Mutating an antibody Fv against RsfS

The target is the ribosomal silencing factor RsfS from Pseudomonadota: MTDLEHILSSLDDMKGVDITPLDVSTLTSITDHMVIVTGKNTRHTRSMMLALIDLYPSLTCGKPVIEGDDYNEWILVNFGDVIVHIMLAHVRDYYAIEKLWSKDL

Our starting Fv, with heavy (HC) and light (LC) chains each numbered sequentially: VH: QVQLVQSGAEVKKPGSSVKVSCRASGGDFSESEFSWVRQAPGQGLEWMGGIIPLFGVIHYAQKFQGRVTITADASTSTAYMELSSLRSEDTAVYYCARKELNLFGLGTDPLSHFAYWGQGTLVTVSS VL: AIRMTQSPSSVSASVGDRVTITCRASQSISRYLAWYQQKPGKAPKLLIYSASSLQSGVPSRFSGSGSGTDFTLTISSLQPEDFATYYCQQDYSLPVTFGPGTKVDIK

Backbone model:
Amino acid sequence: MTDLEHILSSLDDMKGVDITPLDVSTLTSITDHMVIVTGKNTRHTRSMMLALIDLYPSLTCGKPVIEGDDYNEWILVNFGDVIVHIMLAHVRDYYAIEKLWSKDL
Amino acid sequence: QVQLVQSGAEVKKPGSSVKVSCRASGGDFSESEFSWVRQAPGQGLEWMGGIIPLFGVIHYAQKFQGRVTITADASTSTAYMELSSLRSEDTAVYYCARKELNLFGLGTDPLSHFAYWGQGTLVTVSS
Amino acid sequence: AIRMTQSPSSVSASVGDRVTITCRASQSISRYLAWYQQKPGKAPKLLIYSASSLQSGVPSRFSGSGSGTDFTLTISSLQPEDFATYYCQQDYSLPVTFGPGTKVDIK
């Protein structure tokens, strides 16, 4: 399985809401994929983060860089070639970052 | 070290347009949210809209929908706000404000706040 | 849109006084509340973000509290440079909205 496939499977197992993988490799050089997922509350967002941290031994990358885990309202889990955005629904709606990939609409 | 420098004051006739620039220095321009906020003489602050250049995400306040155009040019690190069909009630100081977003794990919380403001641009609409 | 109100609309106070300004949101905004200070002819200056976090470089006499719908800015000992207008602002949901302002005047 690719690193992306491992990450998506882990988020699905954790009951992440609206898991949206986005290929951003043609839009930026910073990463290849962004994964956007909604957590139901800050406990759920944190639980998904912890599940992702536990994945790194099974991935081709090292330990991820974590941001936003003080308040767990928007957590960034950066594996390098894949960056996961774990967001509460209202945060996801505010920033609407997946619109970048729907720019033709 | 982050700075926002806006274009100079303008005097405009009703029915015309104005385009205000906001040049940013410091930080990562594309990973920022830029908002435009205006203040009429003696009045409070009114959000007009904002842009996140990296994502191309643009939001407009409903009041200004159809009259405001917000853009960004990453090559010059400049955000723009254009307001068309100007009326006398559009006389105001126009501010740009910036959140630095941490989208790629550069050591700050992804949730951010408008810590940086331009000096303001007075737009006077008179006949 | 989330309406923000402030109380009082103005206050006259002396140097050294404790000043309390309240802000109310029309619906819960969690802790997504900022406080700004604005002096005439100047841009707003961020004082408090996330309801209670003090912005870098802001004197510790400023403090914020609250969550949900009710928020408070406190100036523990008013200084001459604190005479200004203060705004609350929410960014919980779009559109971003500000309170109407509270003017703090010298008595």

The structures and effects we discuss are all computer predictions, with no binding measured.

1. Put simply, HC G105->W is predicted to make this binder stick far less tightly. This CDR-H3 glycine only grazes target V65, E67, L76 and N78, and the tryptophan cannot be placed with confidence. Perhaps the loop needs glycine's small size or backbone freedom.

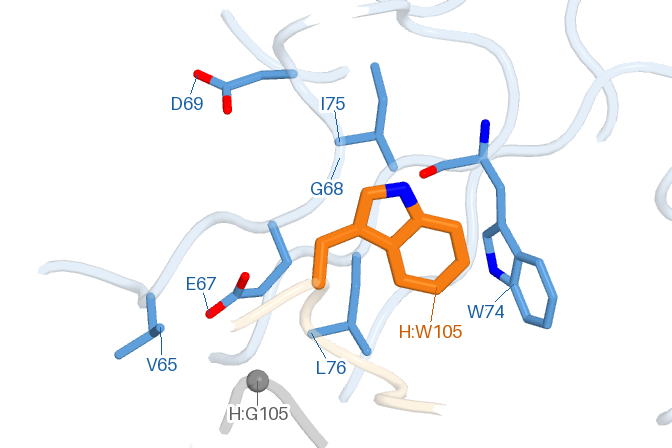
HC G105->W, overlaid on the earlier pose near target V65, E67, W74 and L76, with the old side chain gray, the new orange and target residues blue. Dashes in these pictures mark polar contacts in a single prediction; the text follows the consensus of the predictions, so the two can differ.

2. It would seem that HC L103->Y leaves predicted affinity lower. The leucine, in CDR-H3, rests against target W74, while the tyrosine's position is uncertain. Its polar hydroxyl may be hard to accommodate on this largely nonpolar surface.

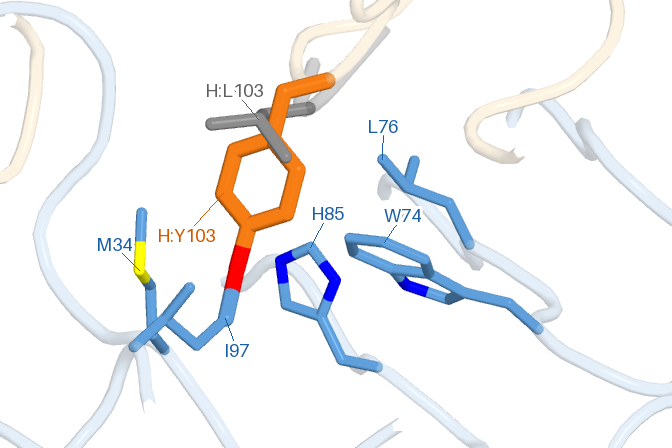
HC L103->Y with target M34, W74, L76, H85 and I97.

3. Seemingly, the HC I52->L variant's computed affinity is about the same as the running best's. In CDR-H2, packing against target Y95 fades to light contact with Y95 and I97, while HC L54 picks up target L27. These changes may cancel, and we keep isoleucine.

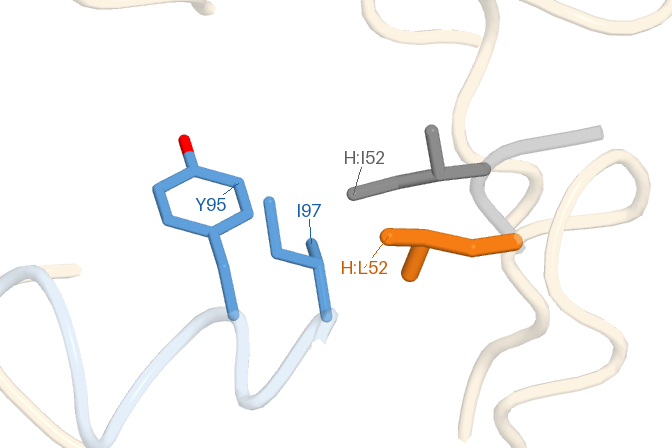
HC I52->L with target Y95 and I97.

4. Put simply, LC L94->D gives a far looser predicted grip. The CDR-L3 leucine lies against target Y94, and the aspartate has no reliable placement. A short, charged side chain is probably a poor substitute against that aromatic ring.

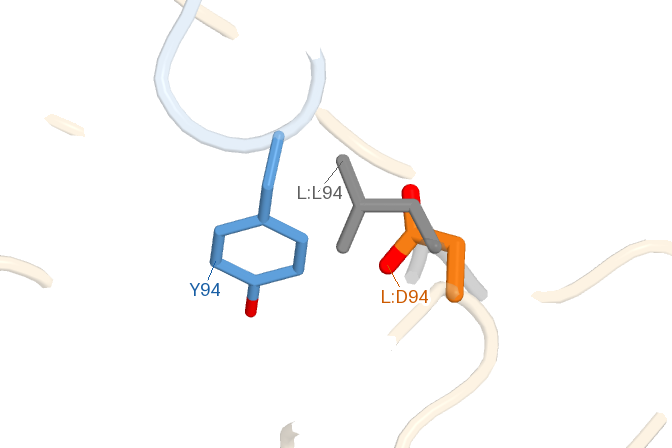
LC L94->D with target Y94.

5. It would seem that HC L103->F leaves modelled affinity much higher. The phenylalanine keeps target W74, extends to H85 and I97, and makes a backbone hydrogen bond to H85. Its ring plausibly fills the site better than leucine, without tyrosine's hydroxyl to satisfy. This becomes the running best.

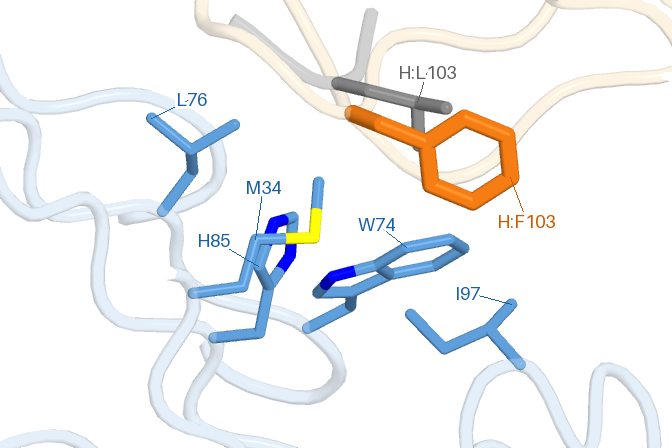
HC L103->F with target M34, W74, L76, H85 and I97.

6. Seemingly, the HC T108->E variant has higher predicted affinity than the running best. The CDR-H3 threonine brushes target E67 and G68, and the glutamate just E67. HC P110 gains target L76, while HC H59 loses its hydrogen bond to the target Y94 backbone. These contacts offer no clear explanation, but the mutation carries forward.

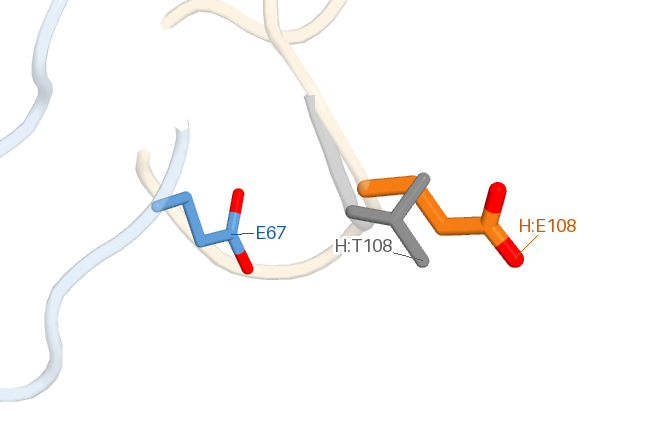
HC T108->E with target E67.

7. Put simply, HC D109->I is expected to loosen binding. The CDR-H3 aspartate hardly meets target G68, whereas isoleucine packs against target W74, and LC S30 gains a hydrogen bond to target E73. However, HC F103 loses target H85, and HC F104 loses target I83 and its backbone hydrogen bond to N78. The new packing may pull the loop out of its seat.

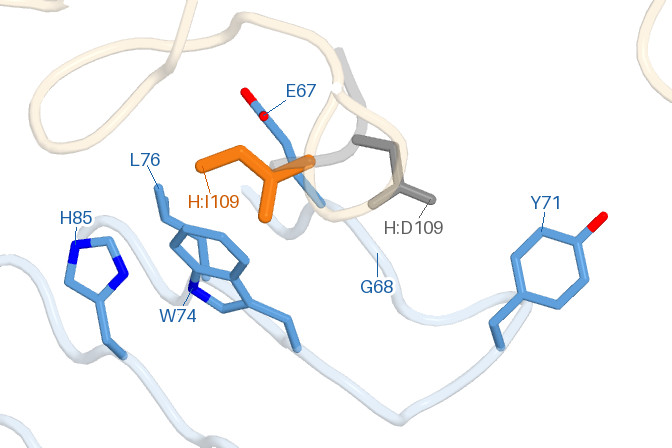
HC D109->I with target E67, G68, Y71, W74, L76 and H85.

8. It would seem that HC F104->L lowers computed affinity. This CDR-H3 phenylalanine contacts target T28, I30, T31, M34 and I83, with a backbone hydrogen bond to N78. Leucine retains only T28, I30 and M34, and HC P110 also loses target L76. The smaller side chain probably underfills the pocket.

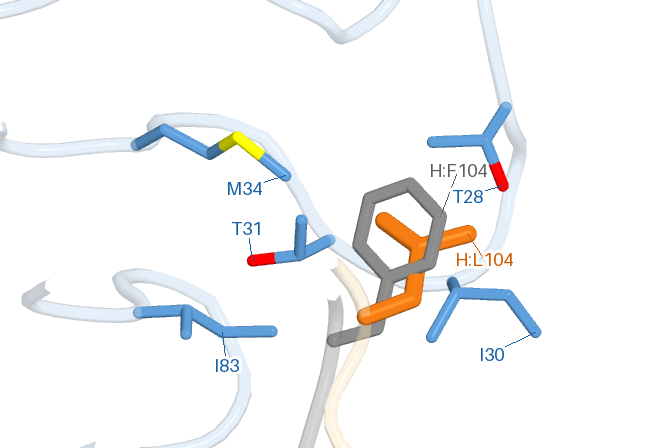
HC F104->L with target T28, I30, T31, M34 and I83.

9. Seemingly, the HC F103->L variant's predicted affinity falls far below the running best's. Restoring leucine preserves packing on target W74 and H85 and the backbone hydrogen bond, but loses I97. Elsewhere, HC H59 regains its hydrogen bond, while HC E33 stops packing on target Y94 and HC P110 on target L76. Again, the ring's reach appears to matter.

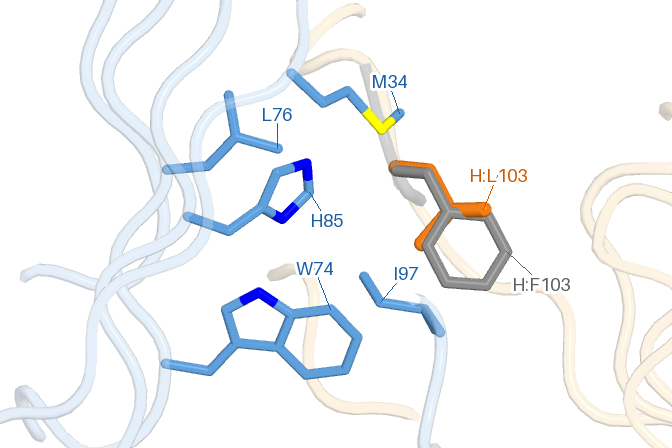
HC F103->L with target M34, W74, L76, H85 and I97.

10. Put simply, HC E33->L is predicted to make the binder stick more tightly. In CDR-H1, glutamate both hydrogen bonds to and packs against target Y94, while leucine only packs. LC D91 now hydrogen bonds to that tyrosine, HC H59 bonds to its backbone, and HC V57 reaches target I97. Leucine may cover the ring without the cost of burying a charge. We have a new running best.

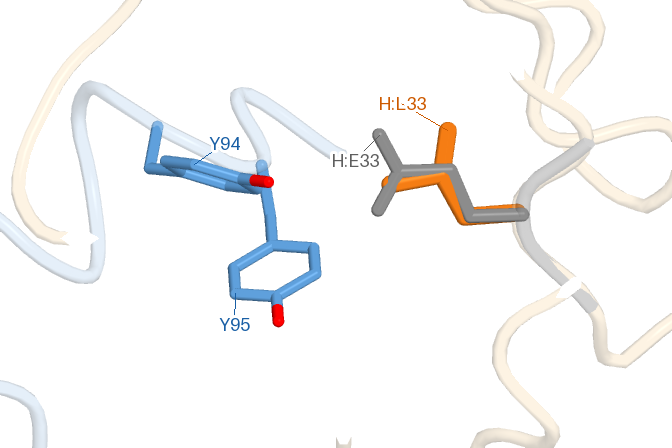
HC E33->L with target Y94 and Y95.

11. It would seem that HC S112->L leaves expected affinity much lower. Either side chain at this CDR-H3 position merely skims target Y95. However, HC L111 loses target W74, HC V57 loses target I97, and HC F55 trades target W101 for L100. The extra bulk may unsettle its neighbours while adding no packing of its own.

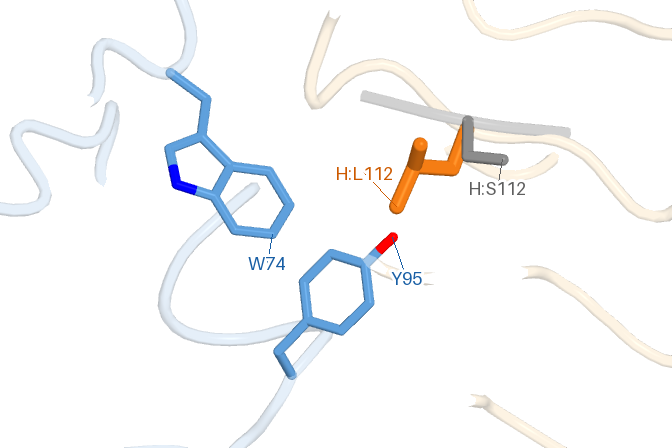
HC S112->L with target W74 and Y95.

12. Seemingly, the HC G105->K variant has far lower modelled affinity than the running best. Of glycine's faint contacts, lysine keeps only target E67, forming no salt bridge. HC L106 gains target V65, but the hydrogen bonds from HC N102 to target E67 and from the HC F104 backbone to target N78 disappear. Replacing glycine probably distorts the loop.

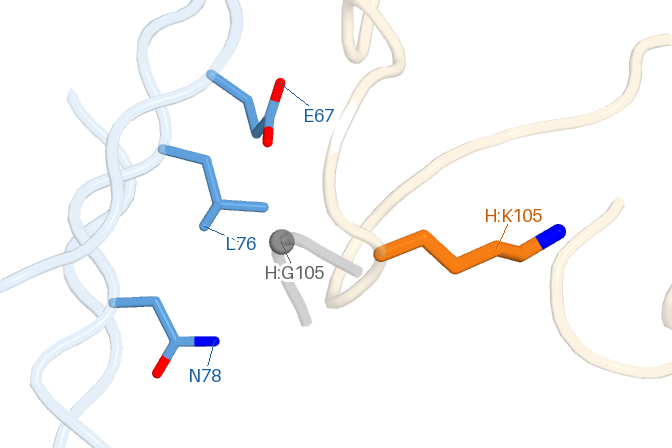
HC G105->K with target E67, L76 and N78.

13. Put simply, LC D91->N is predicted to weaken binding greatly. In CDR-L3, asparagine keeps the hydrogen bond to target Y94, but both it and HC L33 stop packing on that residue. HC F55 gains target L100 and HC P110 gains target G68. The charged aspartate may be a better partner for the tyrosine hydroxyl, though the contacts hardly explain so large a drop.

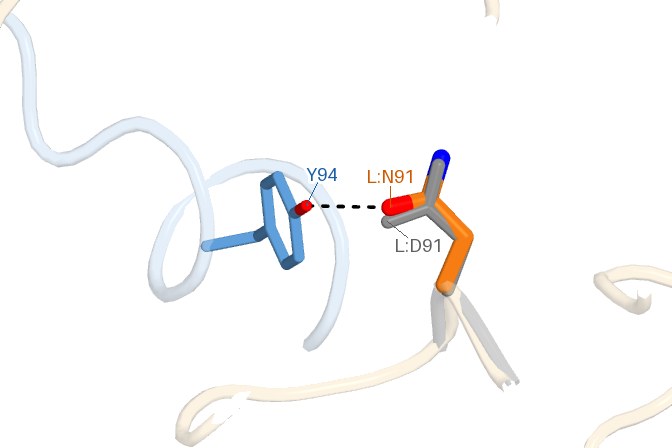
LC D91->N with target Y94.

14. It would seem that HC G105->F leaves predicted affinity far lower. Glycine's light contacts give way to a ring with no lasting hold on the target. HC F104, D109 and P110 find new contacts, but HC F104 loses target I83, and the same hydrogen bonds to target E67 and N78 break as with lysine. Aromatic and charged replacements fare alike, suggesting that the loop's shape depends on glycine.

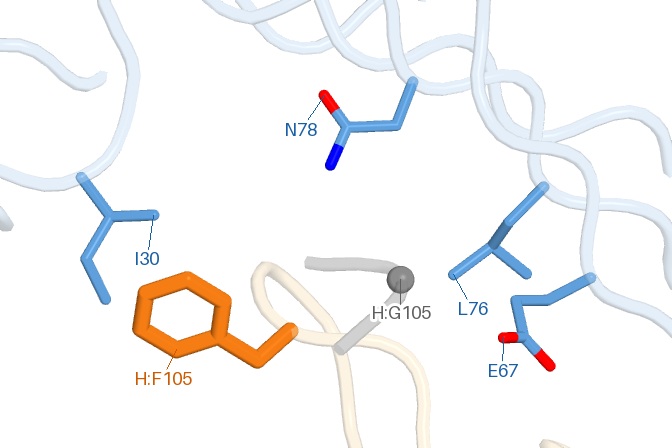
HC G105->F with target I30, E67, L76 and N78.

15. Seemingly, the HC L106->Y variant's computed affinity roughly matches the running best's. The CDR-H3 leucine sits lightly against target I30, E67 and N78, while tyrosine packs on I30. The added contact brings no evident benefit, so leucine stays.

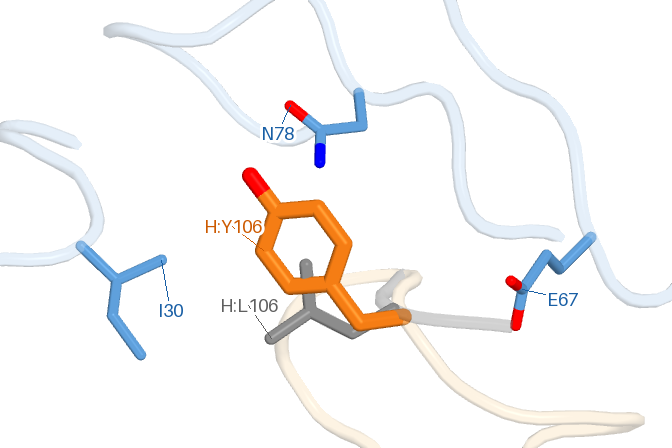
HC L106->Y with target I30, E67 and N78.

Our best design combines HC E33->L, L103->F and T108->E, has a confidently modelled interface, and is predicted to bind far better than the start: VH: QVQLVQSGAEVKKPGSSVKVSCRASGGDFSESLFSWVRQAPGQGLEWMGGIIPLFGVIHYAQKFQGRVTITADASTSTAYMELSSLRSEDTAVYYCARKELNFFGLGEDPLSHFAYWGQGTLVTVSS VL: AIRMTQSPSSVSASVGDRVTITCRASQSISRYLAWYQQKPGKAPKLLIYSASSLQSGVPSRFSGSGSGTDFTLTISSLQPEDFATYYCQQDYSLPVTFGPGTKVDIK

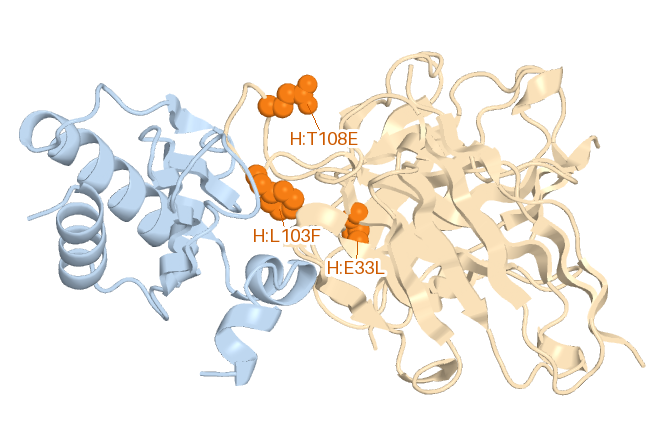
The final complex, with the target pale blue, the binder pale orange and side chains that differ from the start as orange spheres.

So what does RsfS want from a binder? The predictions favor phenylalanines side by side in CDR-H3: HC F103 against target W74, H85 and I97, and HC F104 against target T28, I30, T31, M34 and I83. They favor glycine at HC 105, which seems to preserve the loop's hydrogen bonds to target E67 and N78. Around target Y94, they favor nonpolar cover from HC L33 and LC L94, with LC D91 as the hydrogen bond partner. Glutamate is also preferred at HC 108, for unclear reasons.

HC F55 on target M34, I97 and W101, and LC R31 and Y32 at target E73, also support the modelled interface, though we have not varied them. HC 52 and 106 tolerate the swaps tried.

The predictions argue against leucine at HC 103 or 104, tyrosine at HC 103, aspartate at LC 94 and asparagine at LC 91. They also discourage bulkier side chains at HC 105, 109 and 112, where a residue that scarcely meets the target may still hold its neighbours in place.